The target is a bacterial HTH hxlR-type domain-containing protein, a member of a family of helix-turn-helix DNA-binding proteins. The site considered here spans helices, strands and the loops next to them, and it mixes arginines and lysines with neutral polar and hydrophobic side chains.

Target sequence: MSECKSPVSTALSLIGGKWKIAIIYNLRLEPVRFGELKRILAPITQQMLTKQLREMERDCLINRKVYEVIPPKVEYSLTDFGQSFMPVMESLCKWSTENKELMQSISKDSRVG

The starting binder, a 75-residue minibinder: MTLEELYEEARKELEEKIKKVSNKEEADKVFDAQFNKLEKKLKKNGFKPTEDELLIIQDQFFSDFEKIAAEILGV

Folding the sequences together gives this model.
Amino acid sequence: MSECKSPVSTALSLIGGKWKIAIIYNLRLEPVRFGELKRILAPITQQMLTKQLREMERDCLINRKVYEVIPPKVEYSLTDFGQSFMPVMESLCKWSTENKELMQSISKDSRVG
Amino acid sequence: MTLEELYEEARKELEEKIKKVSNKEEADKVFDAQFNKLEKKLKKNGFKPTEDELLIIQDQFFSDFEKIAAEILGV
Repeated sequence: MSECKSPVSTALSLIGGKWKIAIIYNLRLEPVRFGELKRILAPITQQMLTKQLREMERDCLINRKVYEVIPPKVEYSLTDFGQSFMPVMESLCKWSTENKELMQSISKDSRVG
Repeated sequence: MTLEELYEEARKELEEKIKKVSNKEEADKVFDAQFNKLEKKLKKNGFKPTEDELLIIQDQFFSDFEKIAAEILGV
């Protein structure tokens, strides 16, 4: 508990896990419908995606917008806070690319969680 | 049956089944099963919600689930 006081540990508690970074990435350019996110992130289940989105909305990373049309249309988009993560994501992408061979060796061991 | 009646039936069944579990993981599985059941009942009764309509229904059902779980399990 108290060991997680570093700013990095705090950030990881907000965006960590398998799906939240991928959701941020796919919301980076424009709002996206729930069904589109689910298809892009396959094989994510509806339960898992809904849980991730609800947590991210609570944590002020994304907005949910319901359009008053018939039938209703629901889109998700990044908040300014969520958008501010993009430079961090670019750095992670660069680091992963620079270490591609080692990363591939690690994933062969099936540590996917 | 109306959509509201189907929804309320599902909410009551959710509450009864949450009384029979002891932790969050089991409660989450009950939520999933009960929402899947509600979705099937909506289709059987001629309702054809779009993905967005289904999401809105699921969000409300999840909100009810959180209240029920807090009252019964303390989470």

All structures and outcomes here were computed rather than measured, with each swap judged by how its predicted interface compared with the one before. Each variant was made from the best design so far, which I call the working design, and compared with it. Swaps always refer to binder residues.

## Variant 1: D32->V

D32->V, in the binder's second helix, ranked lower than the starting design and was dropped. It replaced a negative charge with a small, branched hydrophobic side chain. Neither version could be placed on the target with confidence, so there were no reliable contacts to explain the difference.

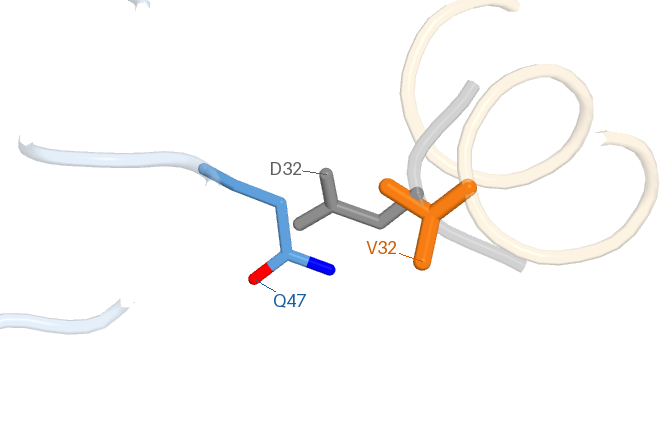
D32->V near target Q47, with the old side chain in gray, the new one in orange and target residues in blue. The close-ups each come from a single predicted structure, whose polar contacts are dashed; the text follows the consensus of the predictions, so the two can differ.

## Variant 2: D59->R

Reversing a charge in the third helix with D59->R came out behind in the prediction. An extra positive charge may be a poor match for a site so rich in arginine and lysine, but that is only an inference, since the binder's position remained uncertain. The starting design stayed in place.

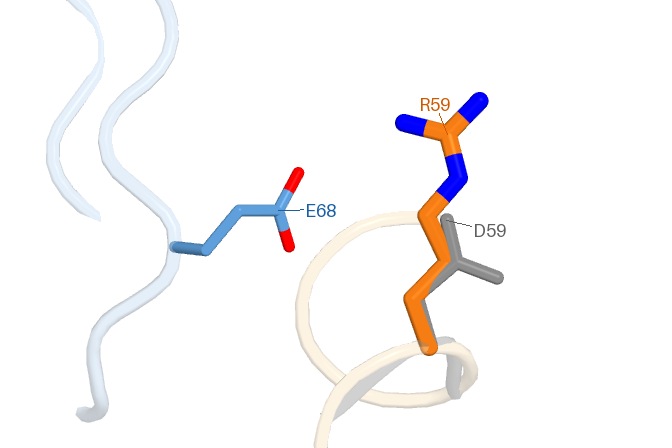
D59->R with target E68, the old binder laid onto the new pose.

## Variant 3: E66->F

The modelled interface deteriorated with E66->F, farther along the third helix. A flexible acid gave way to an aromatic ring, which offers more surface to bury but cannot form a salt bridge. With no dependable docking before or after, the cause could not be traced, and the glutamate was retained.

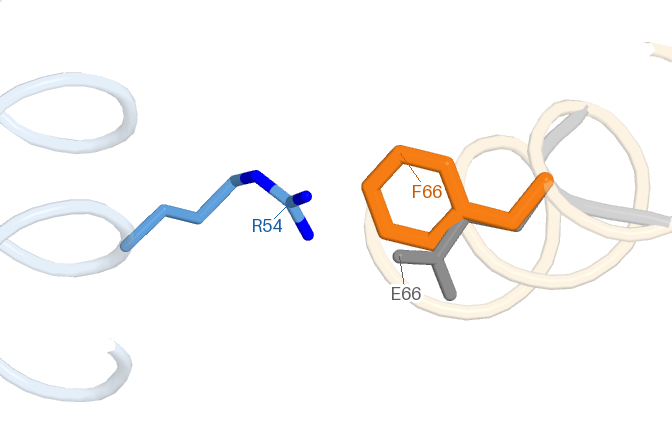
E66->F with target R54, the old binder superimposed on the new pose.

## Variant 4: D32->Y

D32->Y ranked about level with the starting design and was not carried forward. Tyrosine is much larger than the valine tried here earlier and can hydrogen bond through its hydroxyl, yet it also left the binder's placement unresolved.

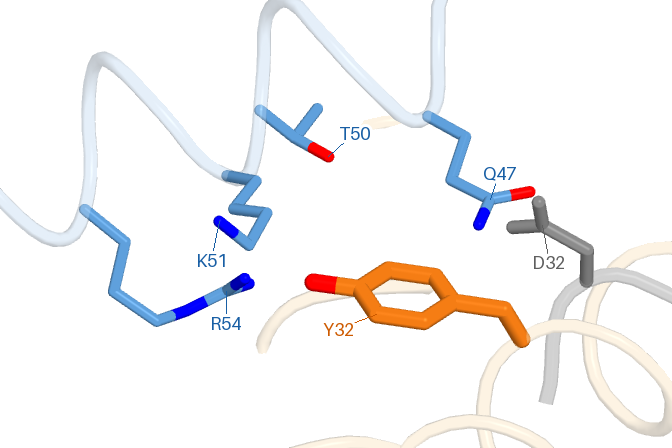
D32->Y alongside target Q47, T50, K51 and R54.

## Variant 5: D52->Y

With D52->Y, near the beginning of the third helix, the design ranked lower, so the aspartate stayed. The swap removed a charge and added considerable bulk. The predicted complexes were too uncertain to show which of those changes mattered.

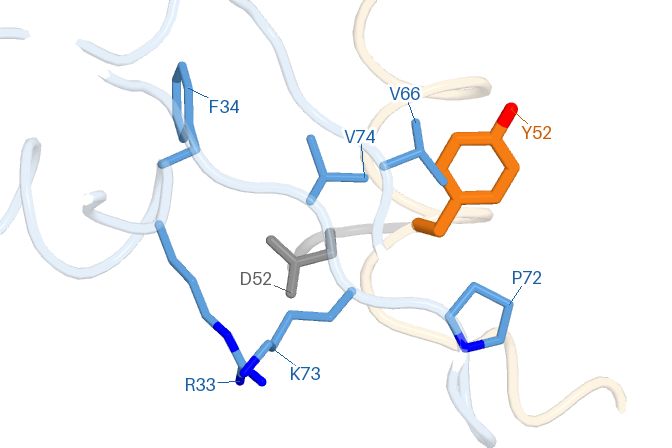
D52->Y among target R33, F34, V66, P72, K73 and V74.

## Variant 6: D52->I

D52->I also came out behind the starting design and was discarded. An aromatic and an aliphatic replacement had now both fared worse than aspartate, hinting that its charge or small size was useful here. There was still no trustworthy pose against which to check that idea.

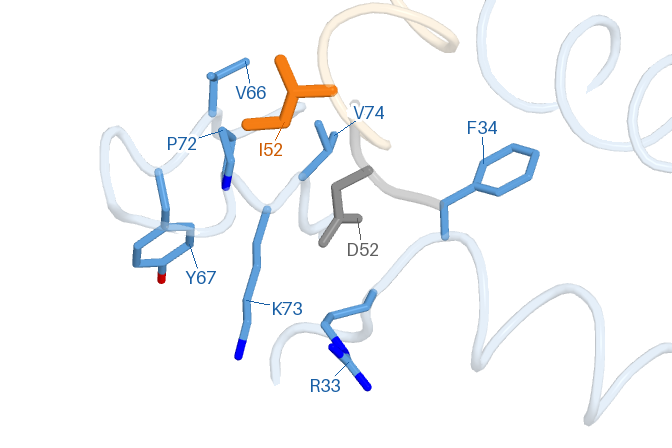
D52->I with target R33, F34, V66, Y67, P72, K73 and V74.

## Variant 7: S63->D

S63->D, in the third helix, ranked far higher and became the working design. For the first time the binder took up a well-defined position in the prediction, and the new aspartate formed a salt bridge with target R54.

Serine has only a short, neutral hydroxyl to offer, whereas a carboxylate complements both the charge and the hydrogen-bond donors of arginine. That pairing plausibly helped settle the helix into one placement. Because the whole interface became defined at once, however, the size of the gain should not be read as the worth of that salt bridge alone.

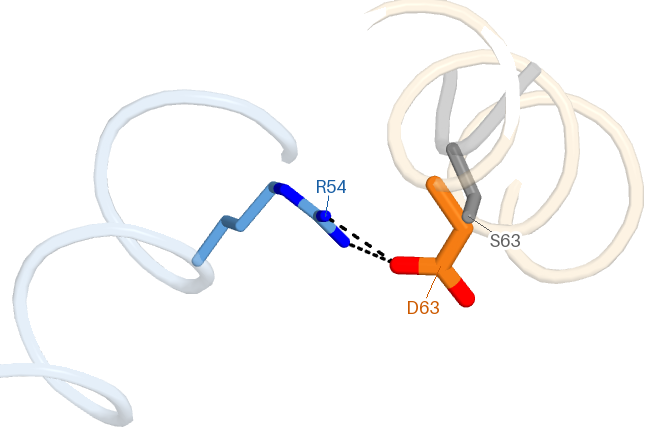
S63->D beside target R54.

## Variant 8: E51->H

E51->H fell far behind the new working design in the prediction and was dropped. At the start of the third helix, binder E51 had rested against target F34, formed salt bridges with target K38 and R39, and made a backbone hydrogen bond with target Q46. With histidine there, the binder no longer had a reliable placement. Histidine is mostly neutral and cannot reproduce those charge pairings, so the likely explanation is that this end of the helix lost an anchor.

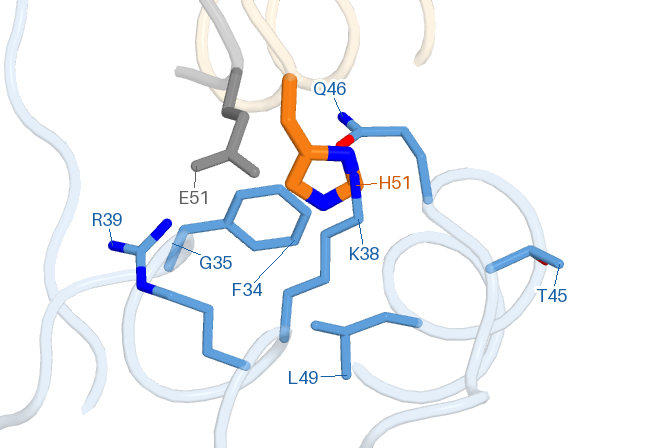
E51->H with target F34, G35, K38, R39 and Q46, the variant laid onto the earlier design's pose.

## Variant 9: L55->H

The modelled interface improved with L55->H, which joined S63->D in the working design. Leucine at this third-helix position had sat against target F34, T50, V74 and Y76. Histidine kept those contacts and added hydrogen bonds to target T50 and Y76. The patch contains hydroxyl groups as well as hydrophobic surface, so a ring with polar nitrogens probably suited it better than a pure hydrocarbon.

Neighbouring contacts shifted too. Binder Q58 gained packing and a hydrogen bond with target Q46, while binder E51 lost its interactions with target F34, K38 and Q46. The improvement was the net result of that rearrangement.

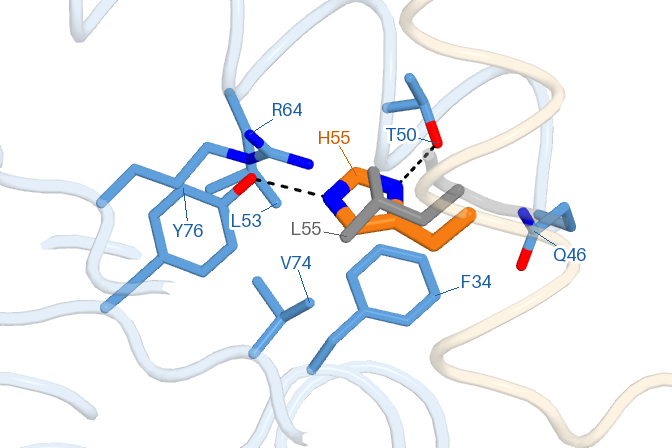
L55->H surrounded by target F34, Q46, T50, L53, R64, V74 and Y76.

## Variant 10: T50->F

T50->F, in the binder loop leading into the third helix, ranked far lower and was not kept. Both threonine and phenylalanine lay against target P71. Nearby, binder D52 exchanged its packing against target V74 for a hydrogen bond to that residue's backbone.

Such modest changes do not explain so large a drop. A threonine just before a helix often caps it by hydrogen bonding to exposed backbone amides, which phenylalanine cannot do, but that role is conjecture here.

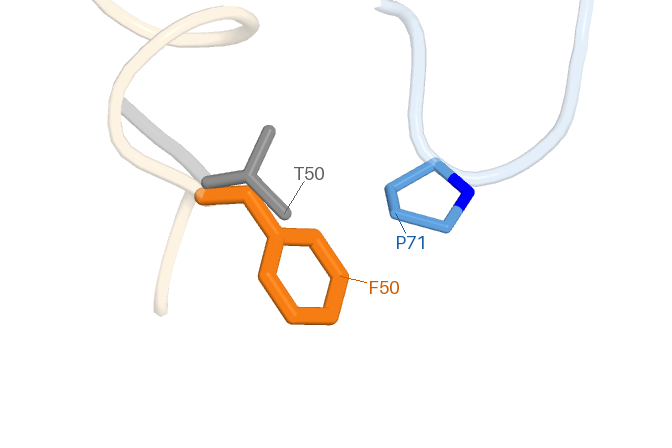
The binder's T50->F swap next to target P71.

## Variant 11: D52->L

The modelled interface deteriorated sharply with D52->L, leaving the working design unchanged. Binder D52 had formed a salt bridge with target R33 while touching target K73 and V74. Leucine made nonpolar contact with target F34, P72 and V74, but could not pair with the arginine.

Around it, binder T50 and E53 lost contact with target P71 and P72, respectively, and binder E51 switched its salt bridge from target R39 to K38. Farther off, binder D32 gained a salt bridge with target K51, while binder K24 came close to the like-charged target R58. The new packing apparently could not make up for losing the R33 pairing and disturbing the fit along the target loop.

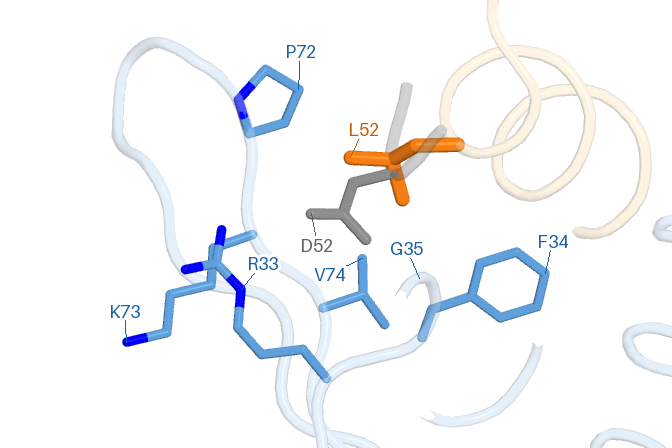
D52->L with target R33, F34, G35, P72, K73 and V74.

## Variant 12: Q58->L

Q58->L came out far ahead in the prediction and was added to the working design. Glutamine, partway along the third helix, had lain against target Q46, Q47 and T50 and hydrogen bonded to Q46 and T50. Leucine gave up those bonds but kept the same neighbours, and target Q46 found a new hydrogen-bond partner in binder E39.

Polar target residues still have carbon surfaces, such as the methylenes of glutamine and the methyl of threonine. Leucine may have covered these without the cost of stripping water from an amide, and it also favors a helical backbone. A hydrogen bond in a model is therefore not always worth preserving.

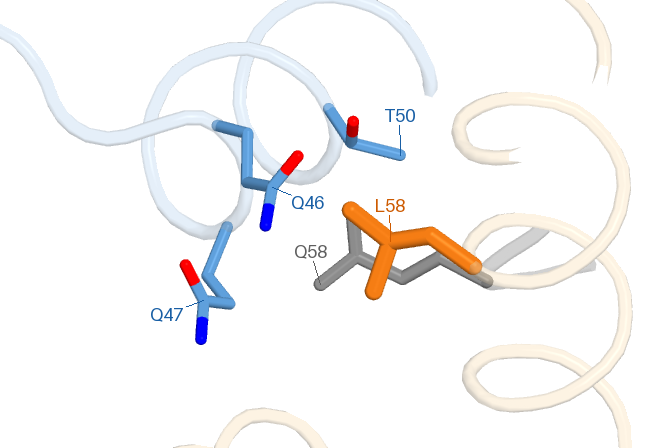
Q58->L facing target Q46, Q47 and T50.

## Variant 13: F35->A

Trimming a second-helix side chain with F35->A ranked lower, and phenylalanine was retained. The ring had only grazed target Q46 and Q47, whereas alanine sat against Q47. Binder E51 gained interactions with target G35, K38 and Q46, and a like-charge approach between binder K24 and target K51 disappeared. However, binder D28 lost its salt bridge with target K51, and binder E39 lost its hydrogen bond to target Q46.

These scattered changes suggest that the phenylalanine helped set how the helices met the target, despite making little direct contact itself.

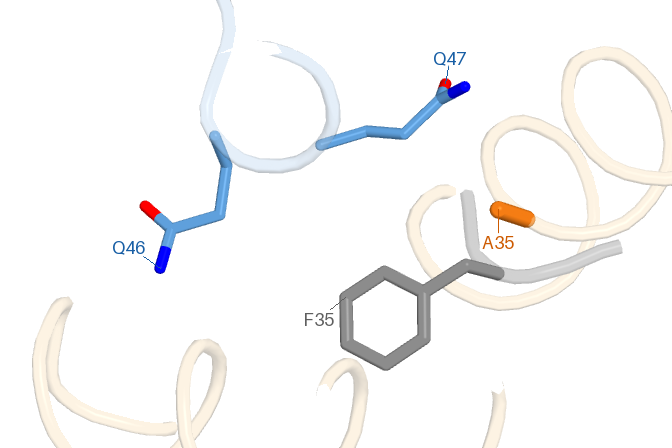
F35->A near target Q46 and Q47.

## Variant 14: H55->Y

H55->Y came out behind the working design and was set aside. Tyrosine preserved the contacts with target F34, T50, V74 and Y76, and reached target R64 as well. It still hydrogen bonded to Y76, but the bond to target T50 was gone. The larger ring presumably could not place its polar group to serve both partners, and the extra contact did not compensate.

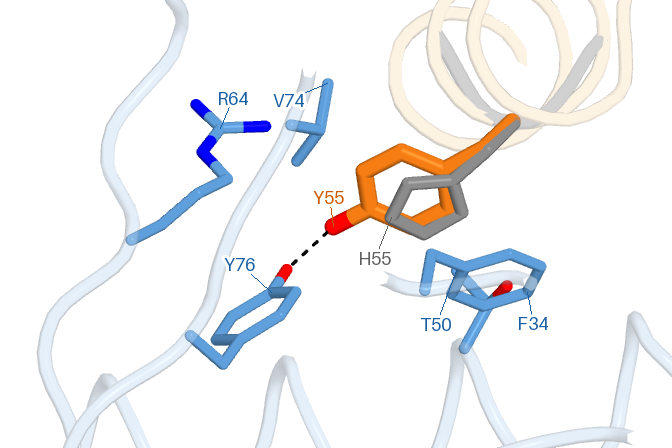
H55->Y among target F34, T50, R64, V74 and Y76.

## Variant 15: D52->F

D52->F ranked far lower, so aspartate stayed once more. Phenylalanine lay against target V66, P72, K73 and V74, but the salt bridge with target R33 was lost. Binder T50, E53 and H55 also lost their packing against target P71, P72 and Y76, respectively, although binder F35 gained contact with target Q47 and binder L54 with target Q46.

Tyrosine, isoleucine, leucine and phenylalanine had now all fallen behind aspartate. The simplest reading is that this position needed a compact acid to pair with target R33, despite the hydrophobic surface nearby.

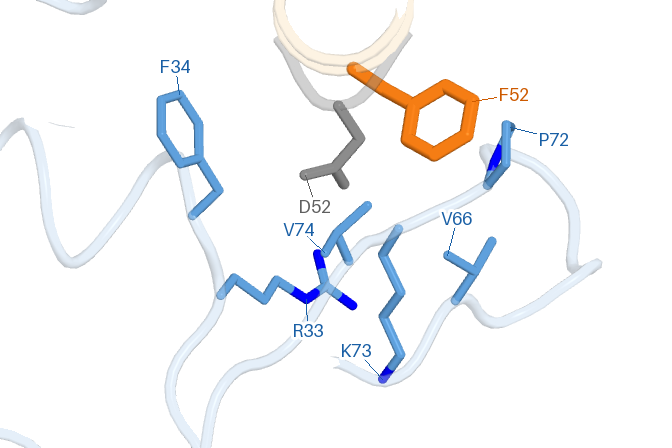
D52->F with target R33, F34, V66, P72, K73 and V74.

## Variant 16: H55->I

With H55->I, the modelled interface deteriorated, and histidine was kept. Isoleucine held on to target F34 alone, losing the packing against target T50, V74 and Y76 along with the hydrogen bonds. Its branching close to the backbone may have fitted the patch poorly. Together with the leucine and tyrosine results, this suggests that histidine owed its advantage to both shape and well-placed polar atoms.

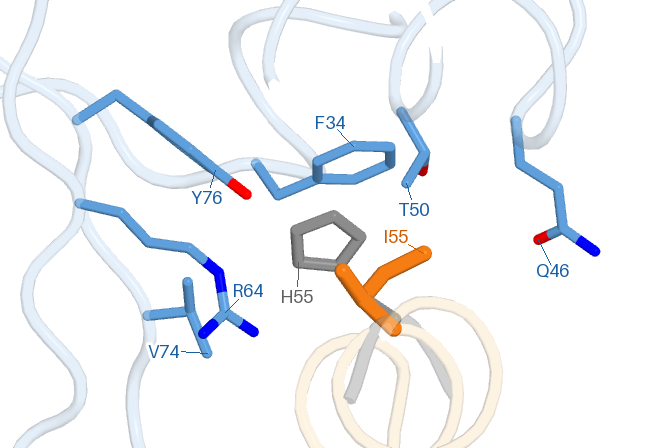
H55->I alongside target F34, Q46, T50, R64, V74 and Y76.

## Variant 17: D63->N

D63->N left the ranking essentially unchanged, and the working design kept its aspartate. The salt bridge with target R54 became a hydrogen bond to the same residue. Asparagine has nearly the shape of aspartate without the charge, so the earlier gain over serine may have depended more on reaching the arginine with a hydrogen-bond acceptor than on carrying a negative charge.

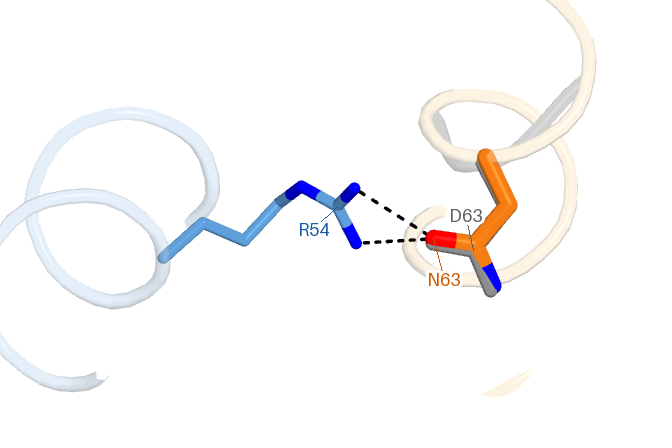
D63->N beside target R54.

## The final design and what the target wants

The best design overall came from variant 12 and carried L55->H/Q58->L/S63->D. It ranked far higher than the start and had a confidently predicted interface.

Final sequence: MTLEELYEEARKELEEKIKKVSNKEEADKVFDAQFNKLEKKLKKNGFKPTEDELHIILDQFFDDFEKIAAEILGV

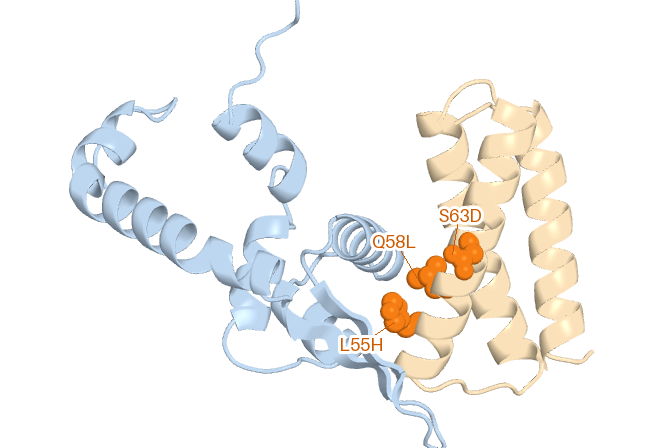
The whole final complex, with the target in pale blue, the binder in pale orange and the side chains of L55->H/Q58->L/S63->D as orange spheres.

The binder's third helix carried most of the modelled interface, and the predictions favored acidic residues at both ends of its contact face. At one end, binder E51 and D52 paired with target R39 and R33, respectively. Toward the other, binder D59, D63 and E66 gathered around target R54, with E66 also reaching target R58. At position 63, neutral asparagine served about as well.

Between these groups, the predictions favored close packing. That meant histidine at binder position 55, where it also hydrogen bonded to target T50 and Y76, and leucine at 58 against target Q46, Q47 and T50. Binder I56 and F62 added further packing, though neither was varied. The second helix supplied polar support, with binder D28, N36 and E39 meeting target K51, Q47 and Q46, respectively.

The predictions argued against hydrophobic or aromatic replacements for binder D52, histidine in place of E51, phenylalanine at the binder's loop position 50, and shrinking binder F35 to alanine. They favored keeping the acids that met the target's basic residues and matching the side chains between them to the shape and polarity of each patch.